Q: The target is a bacterial YlxR domain-containing protein, and the binder is an antibody Fv, numbered sequentially along each chain.

Target: MPSVITRTCCACGAKLPQAEMRRISTKNGGNPNIDSGRKGAGRGAYLCFDAACVSKALQRKSLERALKLQNPLSNEFKNALRNAQ

Starting design: VH: EVQLQESGPSLVKPSQTLSLTCSVTGDSITRRQWSWIRKFPGNKLEYMGYISAYLRTHYHPSLKSRISITRDTSKNQYYLQLNSVTTEDTATYYCARYPPLYWGQGTSVTVSS VL: DIVLTQSPATLSVTPGDSVSLSCRASQSVLDELHWYQQKSHESPRLLIKYASQRVSGIPSRFSGSGSGTDFTLSINSVETEDFGMYFCQQTIDSVLTFGGGTKLEIK

A model of the two together, with the target as the first chain:
């Protein structure tokens, strides 16, 4: 019987199927990456595709906290999140 | 590229429901967020709300009791329903892809007896 | 709600002048401030997204600056096609709001 893997959005707290969210990963708190294949090693966080969740995550530093990032998000990465819709 | 076209009545009586359709070409409404915005006489803009790819809706609090945004993916259309209209709902209504806003053509709606 | 205050309400200029339009937010919107142009009988057109990112196809005479609460749209050497309304808009809050607009008109 197939099961649906659910994850919690790091920005809004909703529990949704992981297919409805993007996975973002880091290696040792380094620069994060949008992990489209969900094959990335390292610490991962999940974020809804909804633009309001992207804005909330940036405002509240949700990814920095969830991934224990060493540095703030780069502008290049922020733009990638905004364009990945 | 993406084109949005509003359609619906240009005149609605007070207390009735305003129903508008946005027809989308050049993009799928199963992605991104799809908005309604209105411009009042005097050039004031109000963001009314949107529907997301996974049917999550966000409405302006002043409209929350009266507004509904829905979609039909088979027609690539989404809809505005605004209940219990008054003359203060007279405006040009726009559909728009969000984010950021990429606007449709606009349709003028007058609420009058 | 986040209030966006645009000034001036009207700006009368001669083609060739350089101008700056102001948008002030009632609280920080980070860089999530966008600028639109609306000419008579047209729908709004996106010019600048995320405070400073000019959209493809927008002439280089348009530029945006600012962060937090104070934002500026600059038009270097205004052309006759630039006259119309300009609106700012924030997307940091789920209740999206617009400024009241600045009318750019020929002197």
């Amino acid at each position: 019987m197939p099961s649906v893997i659910t994850r919690t959005c790091c920005a809004c707290g909703a529990k949704l199927p992981q297919a409805e969210m993007r996975r973002i990963s880091t290696k040792n708190g380094g620069n994060p990456n949008i992990d489209s294949g969900r094959k990335g090693a390292g610490r991962g966080a999940y974020l809804c595709f909804d633009a309001a969740c992207v804005s909330k995550a940036l405002q509240r530093k949700s990814l920095e906290r969830a991934l224990k990032l060493q540095n703030p998000l780069s502008n290049e990465f922020k733009n990638a999140l905004r364009n990945a819709q | 590229e993406v084109q949005l076209q509003e359609s619906g009545p240009s005149l609605v009586k007070p207390s009735q429901t305003l129903s508008l359709t946005c027809s989308v070409t050049g993009d799928s409404i199963t992605r991104r967020q799809w908005s309604w915005i209105r411009k009042f006489p005097g050039n004031k803009l109000e963001y009314m709300g949107y529907i997301s790819a996974y049917l999550r809706t966000h409405y302006h609090p002043s409209l929350k009791s009266r507004i509904s945004i829905t979609r039909d993916t088979s027609k690539n259309q989404y809809y505005l329903q605004l209940n219990s209209v008054t003359t203060e709902d007279t405006a040009t209504y726009y559909c728009a892809r969000y984010p950021p806003l990429y606007w449709g053509q606009g349709t003028s709606v007058t609420v009058s007896s | 709600d986040i209030v966006l205050t645009q000034s001036p309400a009207t700006l009368s200029v001669t083609p060739g002048d350089s101008v700056s339009l102001s948008c002030r937010a009632s609280q920080s919107v980070l860089d999530e401030l966008h600028w639109y142009q609306q000419k008579s009988h047209e729908s709004p057109r996106l010019l600048i997204k995320y405070a400073s990112q000019r959209v493809s196809g927008i002439p280089s005479r348009f530029s945006g600056s600012g962060s937090g609460t104070d934002f500026t749209l600059s038009i270097n050497s205004v052309e006759t096609e630039d006259f119309g309304m300009y609106f700012c808009q924030q997307t940091i809050d789920s209740v999206l709001t617009f400024g009241g607009g600045t009318k750019l008109e020929i002197k």

How does it sit?

A: Heavy Tyr50 and His58 hydrogen-bond to target Asp50, heavy Tyr54 lies against Glu20 and Phe49, and heavy Gln33, Tyr98 and Pro99 meet Ala51. The light chain covers the target's helical residues Ser55, Gln59, Asn79 and Arg82. All structures and binding effects here, however plausible, are computed rather than measured.

Q: Light Thr91 hydrogen-bonds through its backbone to target Ser55, and light Ile92 touches Gln59. Any binding penalty from T91G with I92L?

A: None predicted, and no bonus either. Leu92 keeps the Gln59 contact, Gly91 only grazes Ser55, and heavy Ser52 gains a hydrogen bond to Asp50. The start remains the baseline.

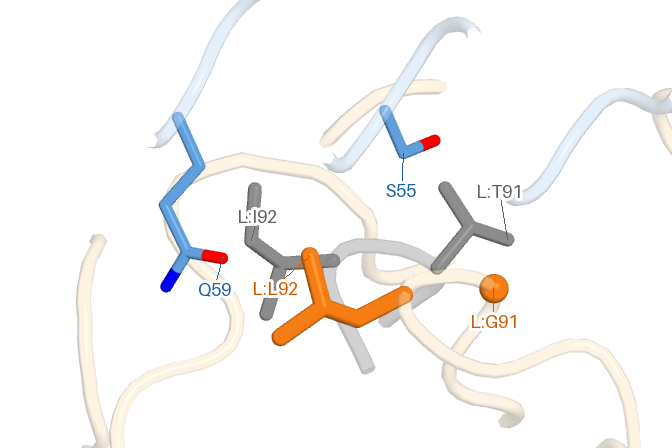
Light I92L and T91G by target Ser55 and Gln59, with old side chains gray, new ones orange and target residues blue. Each close-up shows one of several predicted models, with close polar atoms joined by dashes; the description keeps to bonds found in a majority of the models.

Q: Heavy Tyr50 hydrogen-bonds to target Asp50, and light Tyr50 rests against Arg82. Evaluate heavy Y50L with light Y50H: better, worse or equivalent?

A: A far worse binder in the model, with no reliable placement. Leucine cannot supply the hydrogen bond and histidine offers arginine a smaller ring; either could matter.

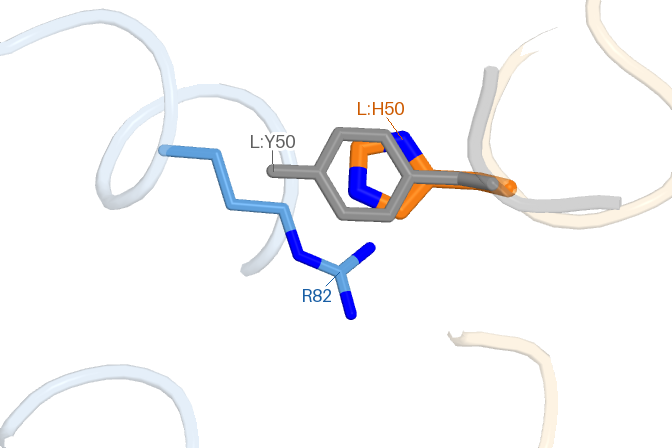
Light Y50H, overlaid on the baseline pose, near target Arg82.

Q: Heavy Gln33 hydrogen-bonds to target Gln85 and the Ala51 backbone. Will heavy Q33D, with light T91G at Ser55, strengthen engagement?

A: No, predicted binding is about as strong. Asp33 keeps the Ala51 bond but puts like charge near Asp50, where heavy Ser52 gains a bond and His58 loses one, perhaps evening things out.

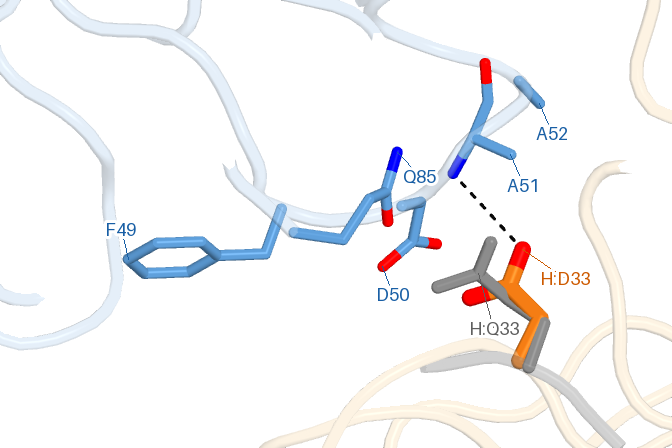
Heavy Q33D among target Phe49, Asp50, Ala51 and Gln85.

Q: Heavy Tyr54 lies against target Glu20 and Phe49. Any penalty from heavy Y54F, again with light T91G?

A: Neither penalty nor bonus is predicted. Phe54 keeps those contacts and Gly91 keeps the backbone bond to Ser55, suggesting that neither lost hydroxyl is needed.

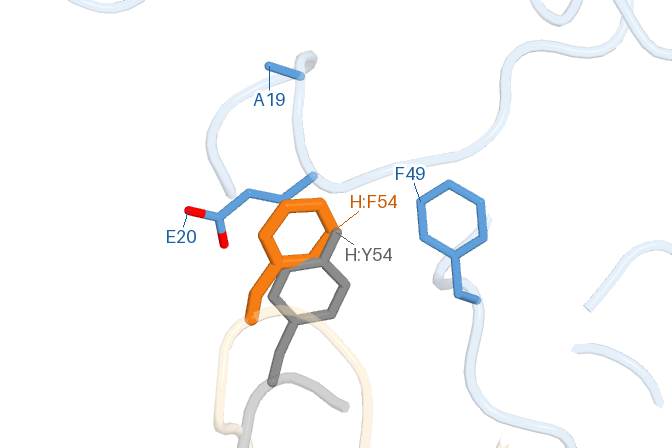
Heavy Y54F beside target Ala19, Glu20 and Phe49.

Q: Heavy Ser52 and light Ser94 have no steady target contact in the baseline. How do heavy S52R and light S94R rate?

A: They make a better predicted binder, and the new baseline. Both arginines form salt bridges with target Asp50. Heavy Arg52 also lies against Phe49 and bonds to its backbone, while light Arg94 touches Ala52. Long, positive side chains probably reach an acid the serines left underused, though their separate shares are unknown.

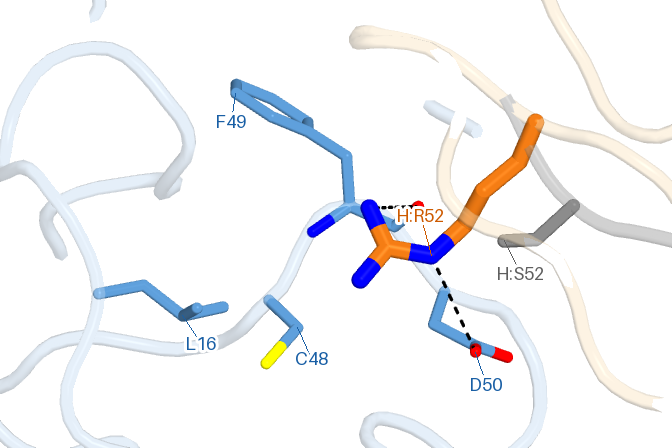
Heavy S52R near target Leu16, Cys48, Phe49 and Asp50.

Q: Heavy Arg56 now pairs with target Glu20, and heavy Tyr98 touches Ala51. Light Asp31 and Glu32 pair with Arg82, Glu32 also bonding to Ser55. Will heavy R56Y and Y98E with light D31N and E32L engage more strongly?

A: No, far less strongly by prediction, and the pose is uncertain. Lost salt bridges at both ends of the site are a plausible cause, but no single replacement can be blamed.

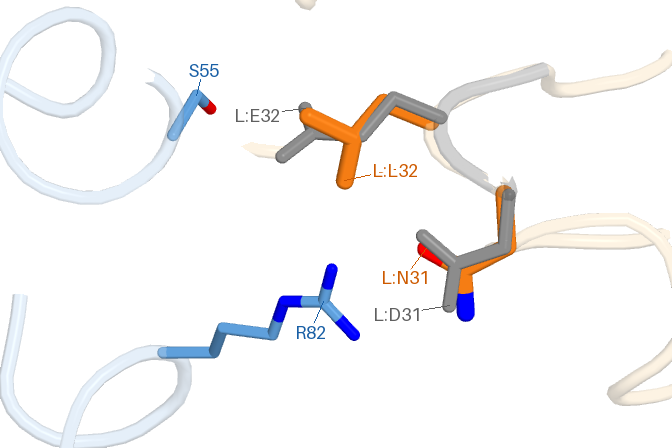
Light E32L and D31N, overlaid on the baseline pose, near target Ser55 and Arg82.

Q: Heavy Tyr54 touches target Glu20 and bonds to the Ala19 backbone, while light Leu30 meets Gln59. Any penalty from heavy Y54L with light L30Y?

A: Yes, a predicted penalty. Leu54 and Tyr30 still touch Glu20 and Gln59, but despite gains elsewhere, the Ala19 bond goes, as do heavy Arg52's bond to Phe49 and His58's to Asp50. Leucine may support this patch less well than a flat ring.

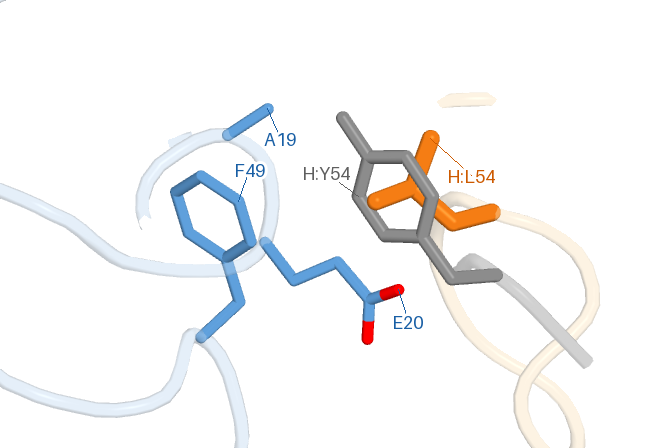
Heavy Y54L beside target Ala19, Glu20 and Phe49.

Q: Heavy Arg52 pairs with target Asp50, light Asp31 and Glu32 pair with Arg82, and light Ile92 touches Gln59. Evaluate heavy R52L with light D31G, E32Q and I92K.

A: Predicted binding is far worse, with no dependable pose. Removing charge partners from Asp50 and Arg82 together probably costs too much.

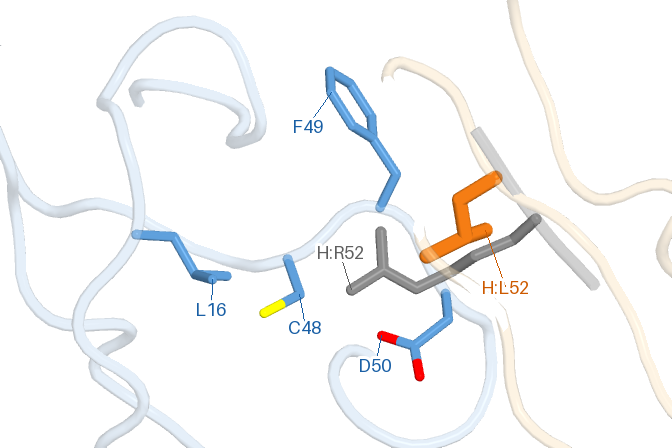
Heavy R52L near target Leu16, Cys48, Phe49 and Asp50.

Q: Light Thr91 and Ile92 still meet target Ser55 and Gln59. Will T91G with I92L strengthen engagement on this baseline?

A: Yes, the model favors it, and both are carried forward. Gly91 keeps the backbone bond, Leu92 spreads across Ser55, Lys56 and Gln59, and light Asp93 gains a salt bridge with Lys56, though some heavy-chain contacts at Asp50 and Phe49 lapse. This pair was neutral earlier, so its benefit seems to depend on the added arginines.

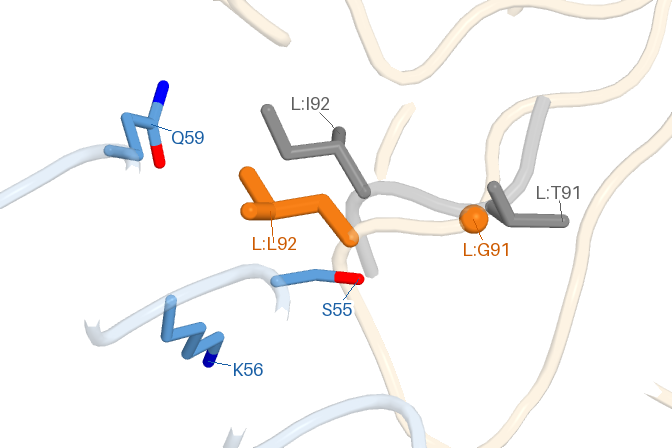
Light I92L and T91G along target Ser55, Lys56 and Gln59.

Q: Heavy Tyr50 bonds to target Asp50, and heavy Pro99 touches Ala51 and Gln85. Any penalty from Y50I with P99I?

A: Yes, a large predicted one, leaving no trustworthy pose. Isoleucine cannot donate the tyrosine's hydrogen bond, and losing proline may loosen the loop at Ala51.

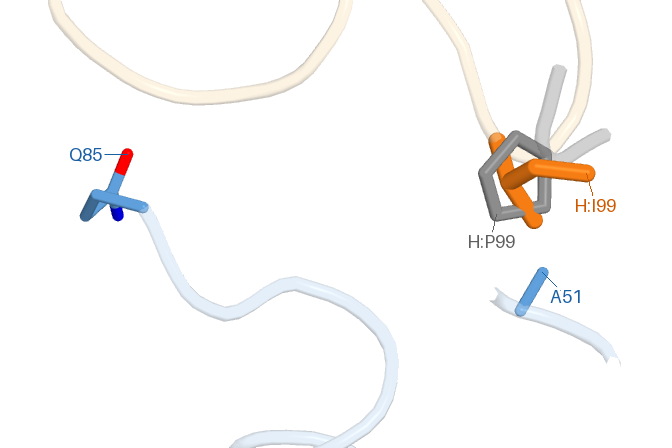
Heavy P99I near target Ala51 and Gln85.

Q: Heavy Tyr54 contacts target Ala19, Glu20 and Phe49, and light Gly91 bonds to Ser55. Are heavy Y54D and light G91L better, worse or equivalent?

A: Far worse, as modelled. Asp54 makes no steady contact, plausibly because it lacks a ring and brings negative charge toward Glu20. Leu91 adds contacts with Ala52 and Gln59, but light Leu92 leaves Ser55, so bulk there may also cost something.

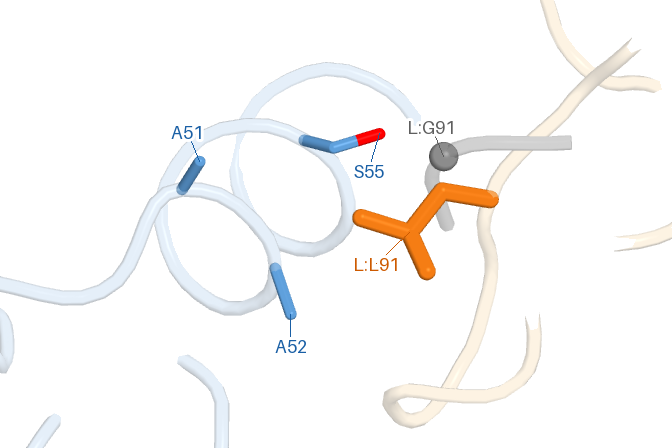
Light G91L near target Ala51, Ala52 and Ser55.

Q: Back to heavy Tyr50 at target Asp50, and heavy Pro99 at Ala51 and Gln85. Will Y50F with P99L engage more strongly?

A: No, predicted binding is far weaker. Phe50 scarcely reaches Asp50, Leu99 has no steady contact, and heavy Arg52 loses its salt bridge. The tyrosine's hydroxyl may organize the groups around Asp50, though the missing proline could equally be responsible.

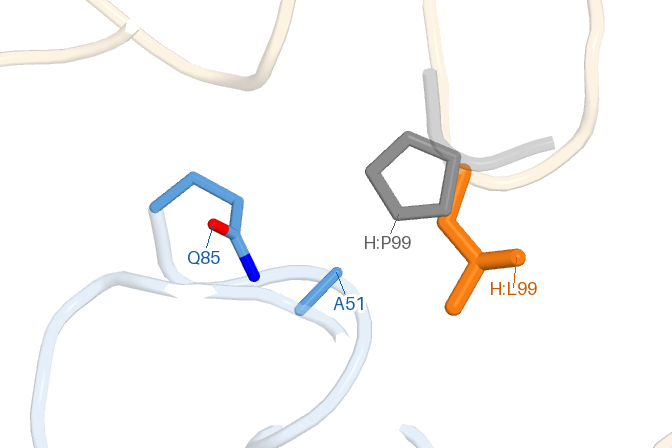
Heavy P99L near target Ala51 and Gln85.

Q: Heavy Gln33 bonds to target Ala51, heavy Tyr54 and Arg56 meet Glu20, and light Leu30 touches Gln59. Any penalty from heavy Q33W, Y54H and R56N with light L30N?

A: Yes, a large one is predicted, and the placement is unreliable. Tryptophan may crowd Ala51, and asparagine cannot replace the salt bridge to Glu20.

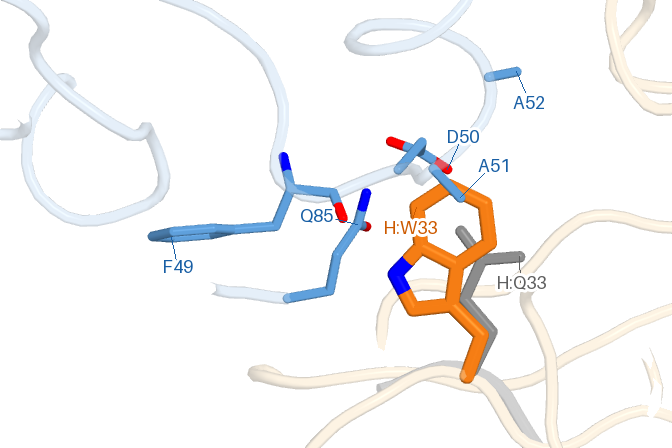
Heavy Q33W, overlaid on the baseline pose, near target Phe49, Asp50, Ala51 and Gln85.

Q: Heavy Arg56 and light Asp93 pair with target Glu20 and Lys56, heavy Pro99 touches Ala51, and light Ser28 makes a backbone bond to Gln59. Evaluate heavy R56G and P99Y with light S28G and D93Y.

A: A far worse predicted binder, without a settled pose. Losing those charge pairs while putting a large ring in proline's place could explain it.

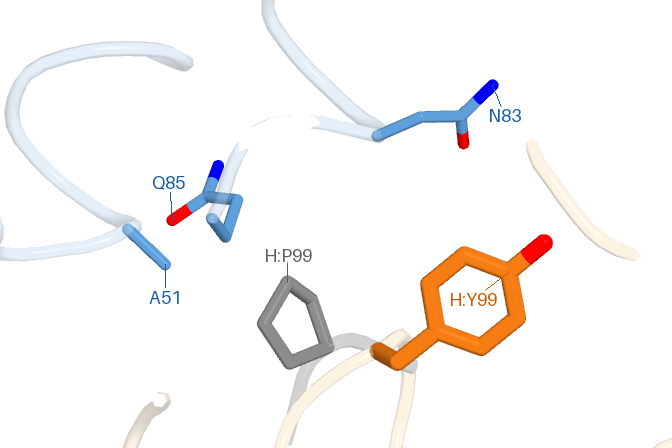
Heavy P99Y, overlaid on the baseline pose, near target Ala51, Asn83 and Gln85.

Q: Heavy Tyr54 contacts target Ala19, Glu20 and Phe49. Light Val29 grazes Gln59, Leu30 rests against it, and Glu32 bonds to Ser55 and pairs with Arg82. Will heavy Y54F with light V29I, L30S and E32V engage more strongly?

A: Yes, more strongly in the model, and this becomes the baseline. Phe54 stays against Glu20 and Phe49, Ile29 grazes Gln59, Ser30 touches it, and Val32 meets Ser55. Glu32's salt bridge and the hydrogen bonds from positions 54, 32 and 91 disappear, so the contacts do not explain the gain.

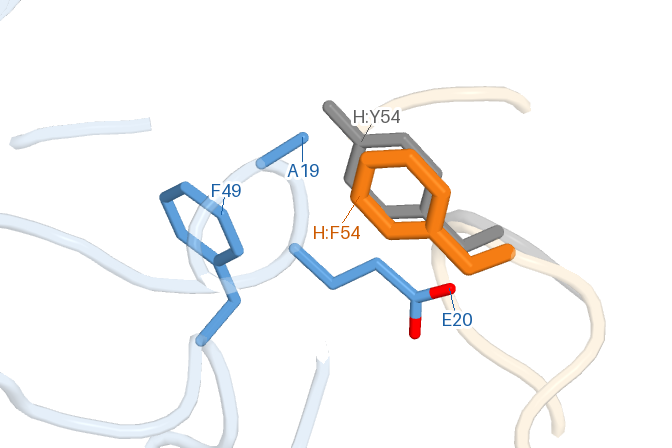
Heavy Y54F beside target Ala19, Glu20 and Phe49.

Q: Light Asp31 pairs with target Arg82, and light Gly91 lightly brushes Ala52 and Ser55. Any penalty from D31I with G91K?

A: Yes, a large predicted penalty, with no credible pose. Arg82 loses its remaining acidic partner, and lysine adds bulk and positive charge close to the helix bearing Lys56; either may be responsible.

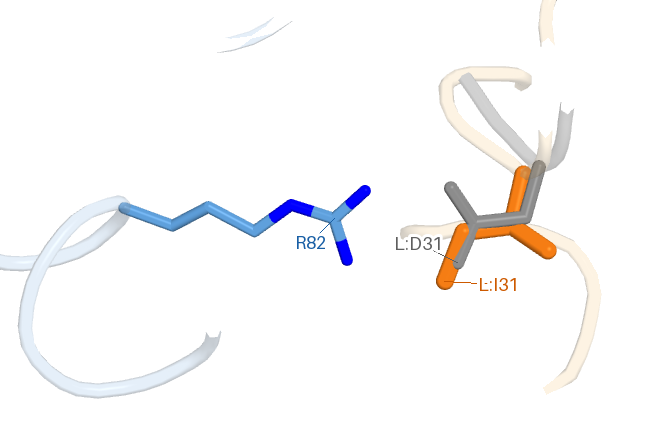
Light D31I, overlaid on the baseline pose, near target Arg82.

Q: Which design comes out best?

A: The one carrying heavy S52R and Y54F with light V29I, L30S, E32V, T91G, I92L and S94R. Its predicted binding is far better than the start's, and its modelled interface is confident.

Final design: VH: EVQLQESGPSLVKPSQTLSLTCSVTGDSITRRQWSWIRKFPGNKLEYMGYIRAFLRTHYHPSLKSRISITRDTSKNQYYLQLNSVTTEDTATYYCARYPPLYWGQGTSVTVSS VL: DIVLTQSPATLSVTPGDSVSLSCRASQSISDVLHWYQQKSHESPRLLIKYASQRVSGIPSRFSGSGSGTDFTLSINSVETEDFGMYFCQQGLDRVLTFGGGTKLEIK

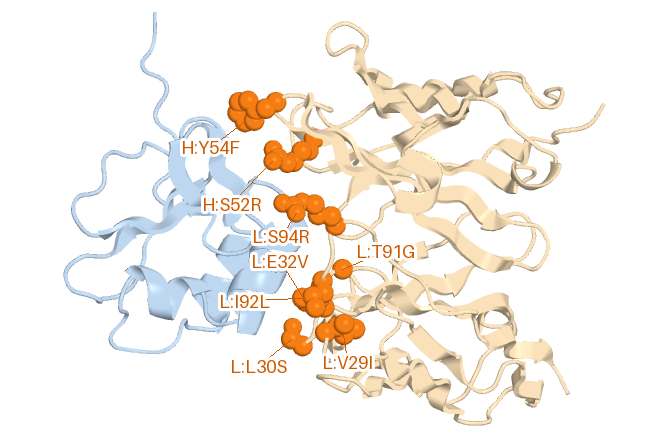
The whole final complex, target pale blue and binder pale orange, with side chains that differ from the start as orange spheres.

Q: What does this target want from a binder?

A: The predictions favor matched charges: arginines at heavy 52 and light 94 for target Asp50, heavy Arg56 for Glu20, light Asp93 for Lys56, and light Asp31 for Arg82. They also favor heavy Tyr50 donating a hydrogen bond to Asp50, an aromatic ring at heavy 54 against Glu20 and Phe49, and heavy Tyr98 and Pro99 at Ala51. Along the Ser55 to Gln59 helix, light Gly91 and Leu92 fit well once the arginines are present, and light 32 need not be acidic.

The predictions disfavor leucine or an acid at heavy 54, long side chains at light 91, and replacing heavy Tyr50, Arg56, Pro99 or light Asp31. Each of those changes came with others, so these warnings are inferences from combinations.